Mutating a minibinder against a plant LRR protein

The target is a disease resistance R13L4/SHOC-2-like LRR domain-containing protein.

Target sequence: MEEKVKELLQNCPKLQLPCLPSVKDLTVWYCSNEQLKSISNLNALNQLHLCDSDQVSCFPEGMMNNMTSLATLHIYSFRELKELPSDITKLTALSHLRISNCGKLECLPEQGWERLSSLRQLSIIECKSLGSLPDGVRHFTSIFDY

Starting binder sequence: MRKLNKIKLTTDGTIEELAEALAAVYPGAEVVPEDEAEYVVSFKDDDGDDVRFVIEEYKDGDKFIYEIEEFSD

Folding the sequences together gives this model.
Amino acid sequence: MEEKVKELLQNCPKLQLPCLPSVKDLTVWYCSNEQLKSISNLNALNQLHLCDSDQVSCFPEGMMNNMTSLATLHIYSFRELKELPSDITKLTALSHLRISNCGKLECLPEQGWERLSSLRQLSIIECKSLGSLPDGVRHFTSIFDY
Amino acid sequence: MRKLNKIKLTTDGTIEELAEALAAVYPGAEVVPEDEAEYVVSFKDDDGDDVRFVIEEYKDGDKFIYEIEEFSD
Repeated sequence: MEEKVKELLQNCPKLQLPCLPSVKDLTVWYCSNEQLKSISNLNALNQLHLCDSDQVSCFPEGMMNNMTSLATLHIYSFRELKELPSDITKLTALSHLRISNCGKLECLPEQGWERLSSLRQLSIIECKSLGSLPDGVRHFTSIFDY
Repeated sequence: MRKLNKIKLTTDGTIEELAEALAAVYPGAEVVPEDEAEYVVSFKDDDGDDVRFVIEEYKDGDKFIYEIEEFSD
């Protein structure tokens, strides 16, 4: 009982992004699920760096649907992340994708990689639970050390 | 005060406009300019703990970069 009360009293990050339509470059450390939801409204994003999350096991559904200008996506040290959302393959402007140190990441989307016609570099580094790579991923200039 | 979260971003607005937009999300939040390049947004959360967002502006070439750090008691 007391242990659960103390755990429930643990402060969670409160920072939410307001509507900021001109944001093009965003880096977030210690990312929470609620912050990911607030990021989905930043449709002018060009660069997104997501760093050091102990909370996020999956991304909000549809988060990436409106990120039509995103060219760079870096996901670092999401220790609870188990999968990438399938809508990552809707990021048609994406040129650089890097995923590193996501030790529970088990799989990548199996389909849709052909839509990423601008993707020039795919890096997957230190993702030790990742099994096989989808066939569509092999067409990219990439660094794989998982 | 504990540091819970950090964000770095670029935007076209001023630090004051960013601080006011951030404060509008939180009922009762106050905006305090500490200097020309540092604003603090503060409020009490639902548990009564003091929360502060410290916003710092720095120049990178022709544009400004904003860092926002969240602190809580």

Every structure and outcome here reflects a computer model's picture of the interface rather than a laboratory measurement.

The first mutant changes binder Arg2 to Lys, Asn5 to Ser and Lys8 to Arg, and computed binding goes up. All lie in the binder's first strand. Lys2 gains a hydrogen bond to target Asn11, while Arg8 preserves the backbone pairing with target Thr27. Ser5 gives up asparagine's hydrogen bonds to target Trp29, Tyr30 and Gln35, so the contacts only partly explain the gain. All three mutations are carried forward.

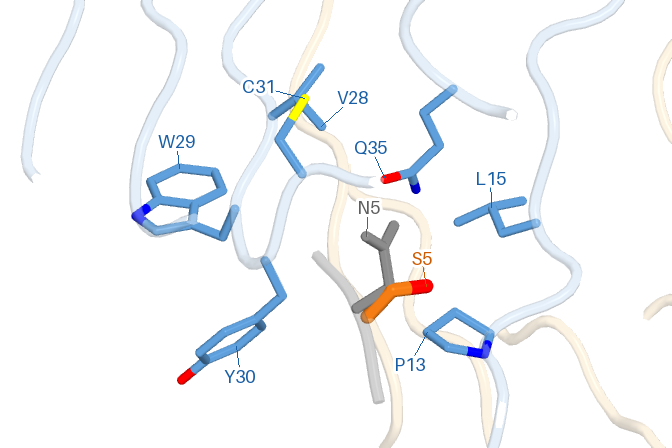
Asn5 to Ser near target Pro13, Trp29 and Gln35, with the old side chain gray, the new one orange and target residues blue. Each close-up shows one of several predicted models, with close polar atoms joined by dashes; the discussion ignores those that don't recur across predictions.

Changing Arg8 to Met, Leu9 to Phe and Leu22 to Pro is predicted to destabilize the complex severely. No reliable binding arrangement emerges. In the best design so far, Leu9 rests against target Val23 and Leu26, and Leu22 against target Leu15 and Pro18. Phenylalanine may crowd its site, and proline probably disrupts the binder's helix.

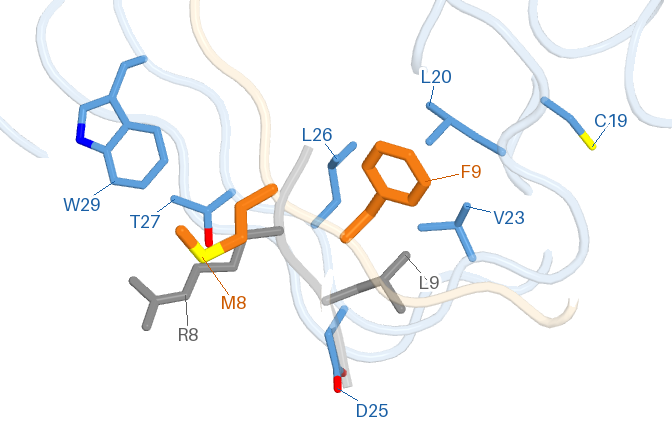
Leu9 to Phe and Arg8 to Met near target Val23, Leu26 and Trp29.

With Lys3 to Leu, Lys6 to Met and Arg8 to Lys, computed binding is essentially unchanged. Leu3 only grazes target Tyr30. Positions 6 and 8 retain their backbone pairing and still lie against target Trp29, suggesting that several long side chains can cover this ring. The mutations are not kept.

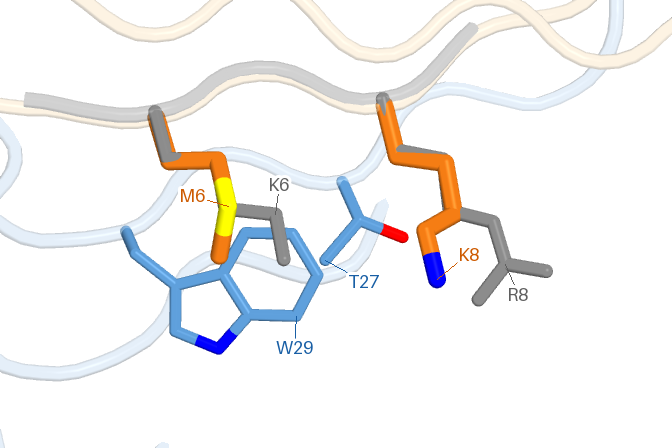
Lys6 to Met and Arg8 to Lys beside target Thr27 and Trp29.

A mutant with Leu4 to Lys, Thr10 to Asn and Ala24 to Glu performs about as well in silico as the best design so far, and is set aside. Lys4 loosens the contact with target Pro13, and Glu24 makes no lasting contact. Asn10 preserves the pairing with target Asp25, which uses backbone atoms.

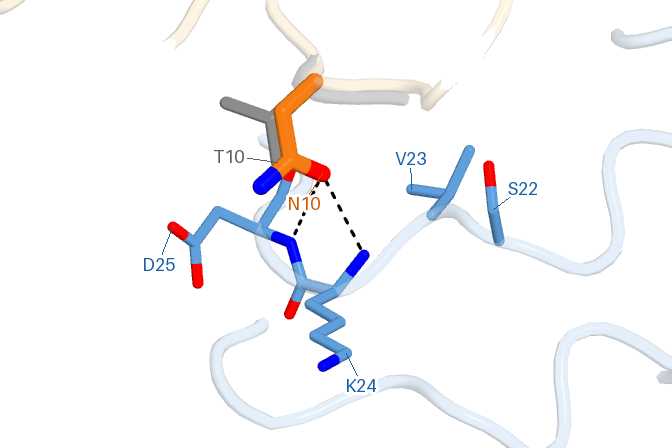
Thr10 to Asn near target Lys24 and Asp25.

The predicted effect of Leu9 to Ile, Phe53 to Tyr and Ile68 to Val is strongly negative. Ile9 still meets target Val23 and Leu26, positions 53 and 68 still meet target Leu15, and Tyr53 even adds hydrogen bonds to the target backbone. The contacts offer no clear cause, though altered branching or a partly buried hydroxyl could spoil the nonpolar fit.

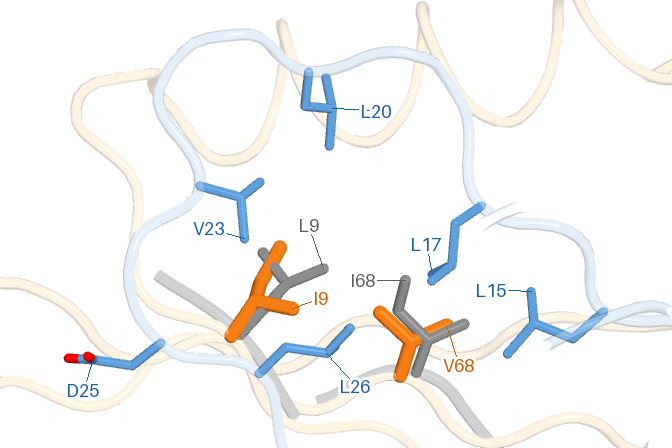
Leu9 to Ile and Ile68 to Val near target Leu15, Val23 and Leu26.

Mutating Ile7 to Val and Asp45 to His is predicted to stabilize the complex. The smaller Val7 reaches the same hydrophobic target residues, Leu15, Leu17 and Val28. His45 stays against target Lys14 without the old salt bridge, which binder Asp47 now supplies, and binder Ser5 gains a hydrogen bond to target Gln35. Neither mutation can be credited alone, and both join the best design so far.

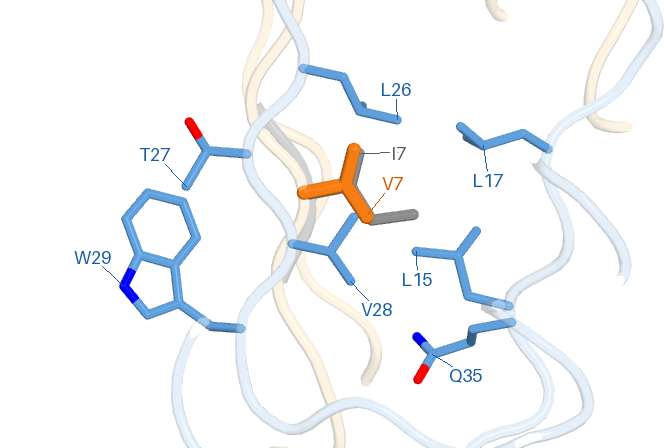
Ile7 to Val among target Leu15, Leu17 and Val28.

Leu9 to Val, Leu22 to Arg and Glu70 to Trp together are expected to hurt greatly. The binder can no longer be placed with confidence. Glu70, in the fifth strand, ordinarily hydrogen-bonds to the backbone of target Lys14 and Leu15, a role tryptophan is unlikely to fill. Arginine also brings charge to a nonpolar site, and valine shortens a hydrophobic side chain.

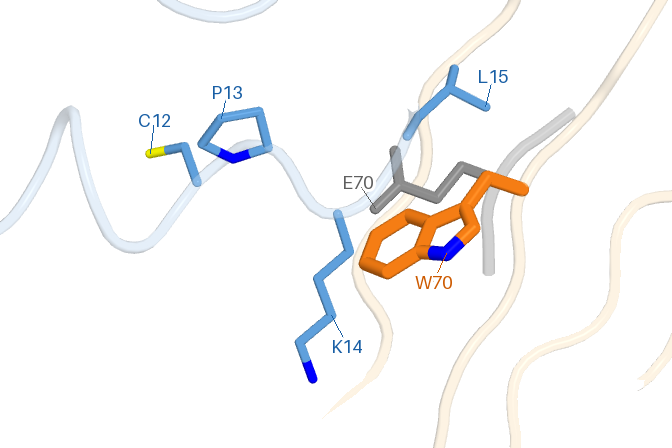
Glu70 to Trp beside target Pro13, Lys14 and Leu15.

On changing Ser5 to Asp, Asp12 to Ala and Leu22 to Met, computed binding falls sharply. Asp5 still bonds to target Gln35, but Ala12 retains only the backbone hydrogen bond to target Ser22, and Met22 trades target Leu15 for Pro18. Poorer packing, or the cost of stripping water from Asp5, may be responsible.

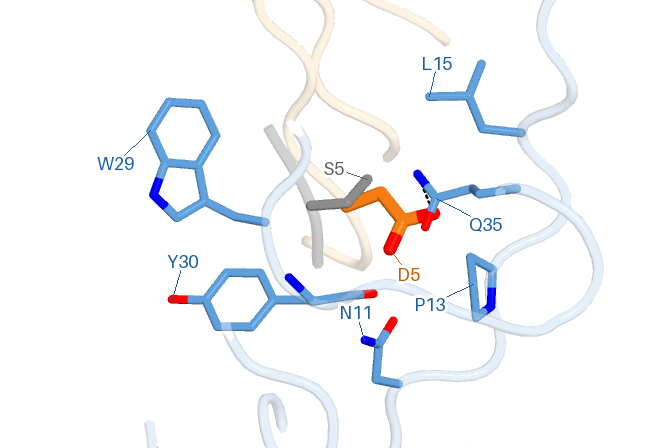
Ser5 to Asp near target Pro13 and Gln35.

The mutant combining Lys2 to Arg, Lys6 to Glu and Val7 to Tyr underperforms in silico. Arg2 and Glu6 preserve the hydrogen bonds at their positions, while Tyr7 takes over Ser5's bond to target Gln35. Binder Leu9 loses target Val23 and binder Leu22 loses target Leu15, as though the large ring were wedging the surfaces apart.

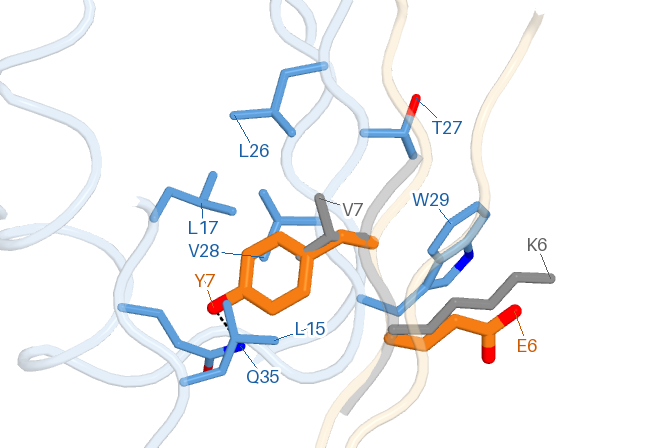
Val7 to Tyr and Lys6 to Glu near target Leu15, Trp29 and Gln35.

For Ala21 to Glu with Glu34 to Lys, the predicted effect is neutral, and neither is retained. Glu21, on the helix, keeps alanine's contact with target Pro18 and extends to Leu20, with no evident benefit. Position 34 has no persistent partner on the target in either form.

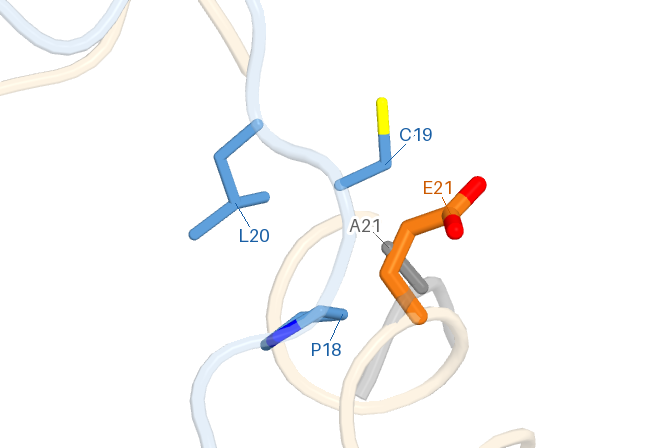
Ala21 to Glu beside target Pro18 and Leu20.

Lys6 to Asp and Tyr26 to Ile are together predicted to destabilize the complex. Asp6 maintains its contacts with target Trp29, but Ile26 lacks the hydroxyl to replace tyrosine's hydrogen bonds to the backbone of target Lys14 and Gln16. The neighboring binder helix also loses touch with target Leu15 and Pro18, suggesting that Tyr26 helps hold it there.

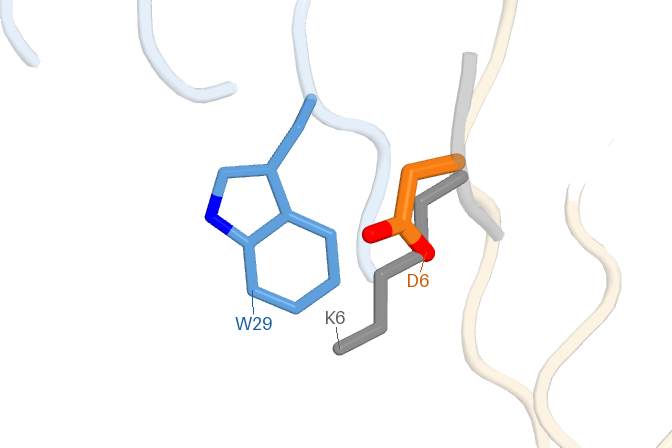
Lys6 to Asp beside target Trp29.

After Arg8 to Met and Leu18 to Met, computed binding goes down. Met8 makes the same contacts as arginine, whereas Met18, on the helix, loses leucine's hold on target Leu20. A branched side chain may suit this spot better than a flexible one, although losing the charge at position 8 could also matter.

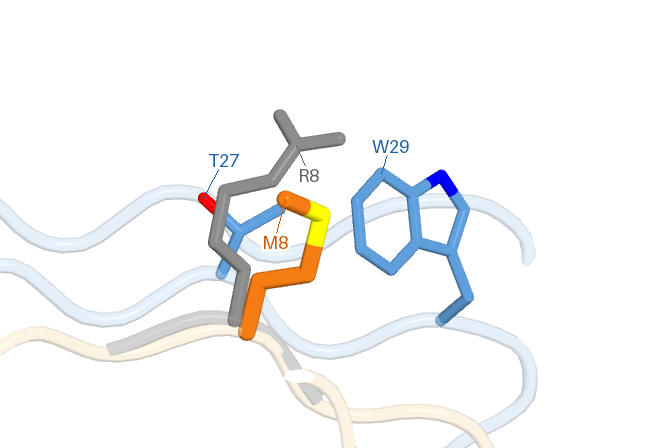
Arg8 to Met beside target Thr27 and Trp29.

Returning Ser5 to Asn and Val7 to Ile is expected to hurt. Both larger residues keep the existing partners, and Asn5 adds contact with target Pro13 and Leu15. However, binder Lys2 and Leu4 no longer nestle against target Asn11, and Leu4 also leaves target Pro13. The extra bulk may lift the start of the strand.

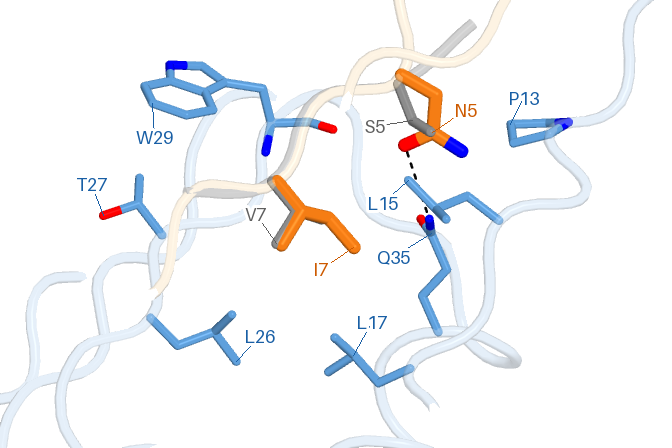
Val7 to Ile and Ser5 to Asn near target Pro13, Leu15 and Gln35.

A mutant carrying Val7 to Tyr, Leu22 to Tyr and Tyr26 to Met underperforms badly in silico. The binder shifts on the target: neither new tyrosine reaches target Leu15, and Met26 forfeits the hydrogen bonds to target Lys14 and Gln16. The rings are probably too large for the original arrangement.

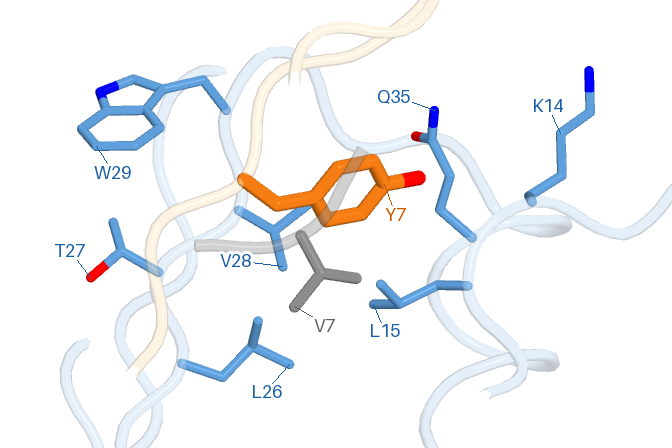
Val7 to Tyr near target Leu15, Leu26 and Val28.

Val7 to Arg, Arg8 to Gln and Val51 to Ile have a large negative predicted effect. Gln8 preserves the strand pairing, and Ile51 meets target Lys14 more fully than valine does. Arg7 is the likeliest cause, since it loses target Leu17 and puts a charge among target Leu15, Leu26 and Val28.

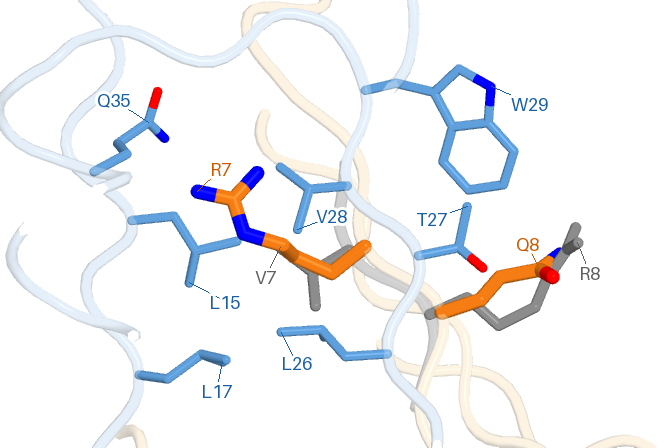
Val7 to Arg and Arg8 to Gln near target Leu15, Val28 and Trp29.

Changing Ala21 to Tyr and Phe53 to Tyr lowers computed binding. Tyr21 adds contact with target Leu20 and Tyr53 remains against target Leu15, so no lost contact explains the decline. Both mutants containing Tyr53 fare poorly, hinting that its hydroxyl is unwelcome, but neither tests it alone.

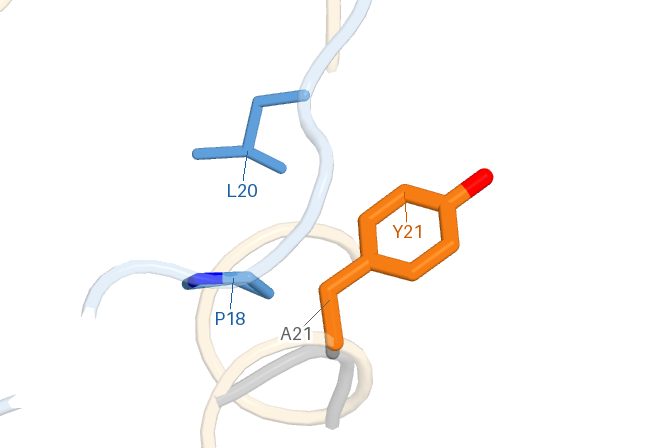
Ala21 to Tyr beside target Pro18 and Leu20.

The combination of Leu9 to Ala, Asp47 to Pro and Glu70 to Asn is predicted to destabilize the complex greatly. With no trustworthy structure, the causes can only be inferred. Alanine removes most of the side chain that covers target Val23 and Leu26, proline cannot form a salt bridge with target Lys14, and asparagine may fall short of the target backbone.

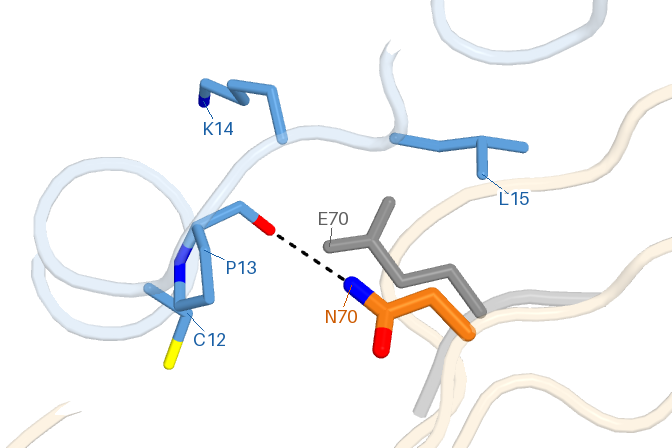
Glu70 to Asn beside target Pro13, Lys14 and Leu15.

The best design overall carries Arg2 to Lys, Asn5 to Ser, Ile7 to Val, Lys8 to Arg and Asp45 to His. It far outperforms the starting binder in silico, and its interface is predicted with confidence.

Final binder sequence: MKKLSKVRLTTDGTIEELAEALAAVYPGAEVVPEDEAEYVVSFKHDDGDDVRFVIEEYKDGDKFIYEIEEFSD

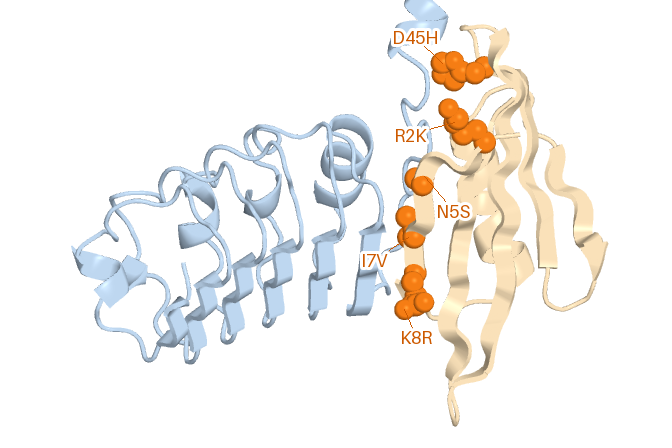
The whole final complex, with the target pale blue, the binder pale orange and side chains that differ from the start as orange spheres.

The predictions favor a binder whose first strand pairs, through the backbone at positions 6, 8 and 10, with target Trp29, Thr27 and Asp25. Those positions accept some side-chain variety, while their neighbors appear more selective: a small polar Ser5, a compact nonpolar Val7, and Leu9 against target Val23 and Leu26.

They also favor enclosing target Leu15 with the binder's nonpolar Leu22, Phe53 and Ile68, and covering target Leu20 with Leu18. Binder Tyr26 and Glu70 supply hydrogen bonds to the backbone of that target loop, Lys2 bonds to target Asn11, and His45 with the acidic Asp47 and Asp49 surrounds target Lys14. The changes to avoid are bulk or charge at position 7, replacement of Leu9 or Leu22, a hydroxyl at position 53, and loss of Tyr26 or Glu70. Because every mutant combines mutations, each of these preferences remains an inference.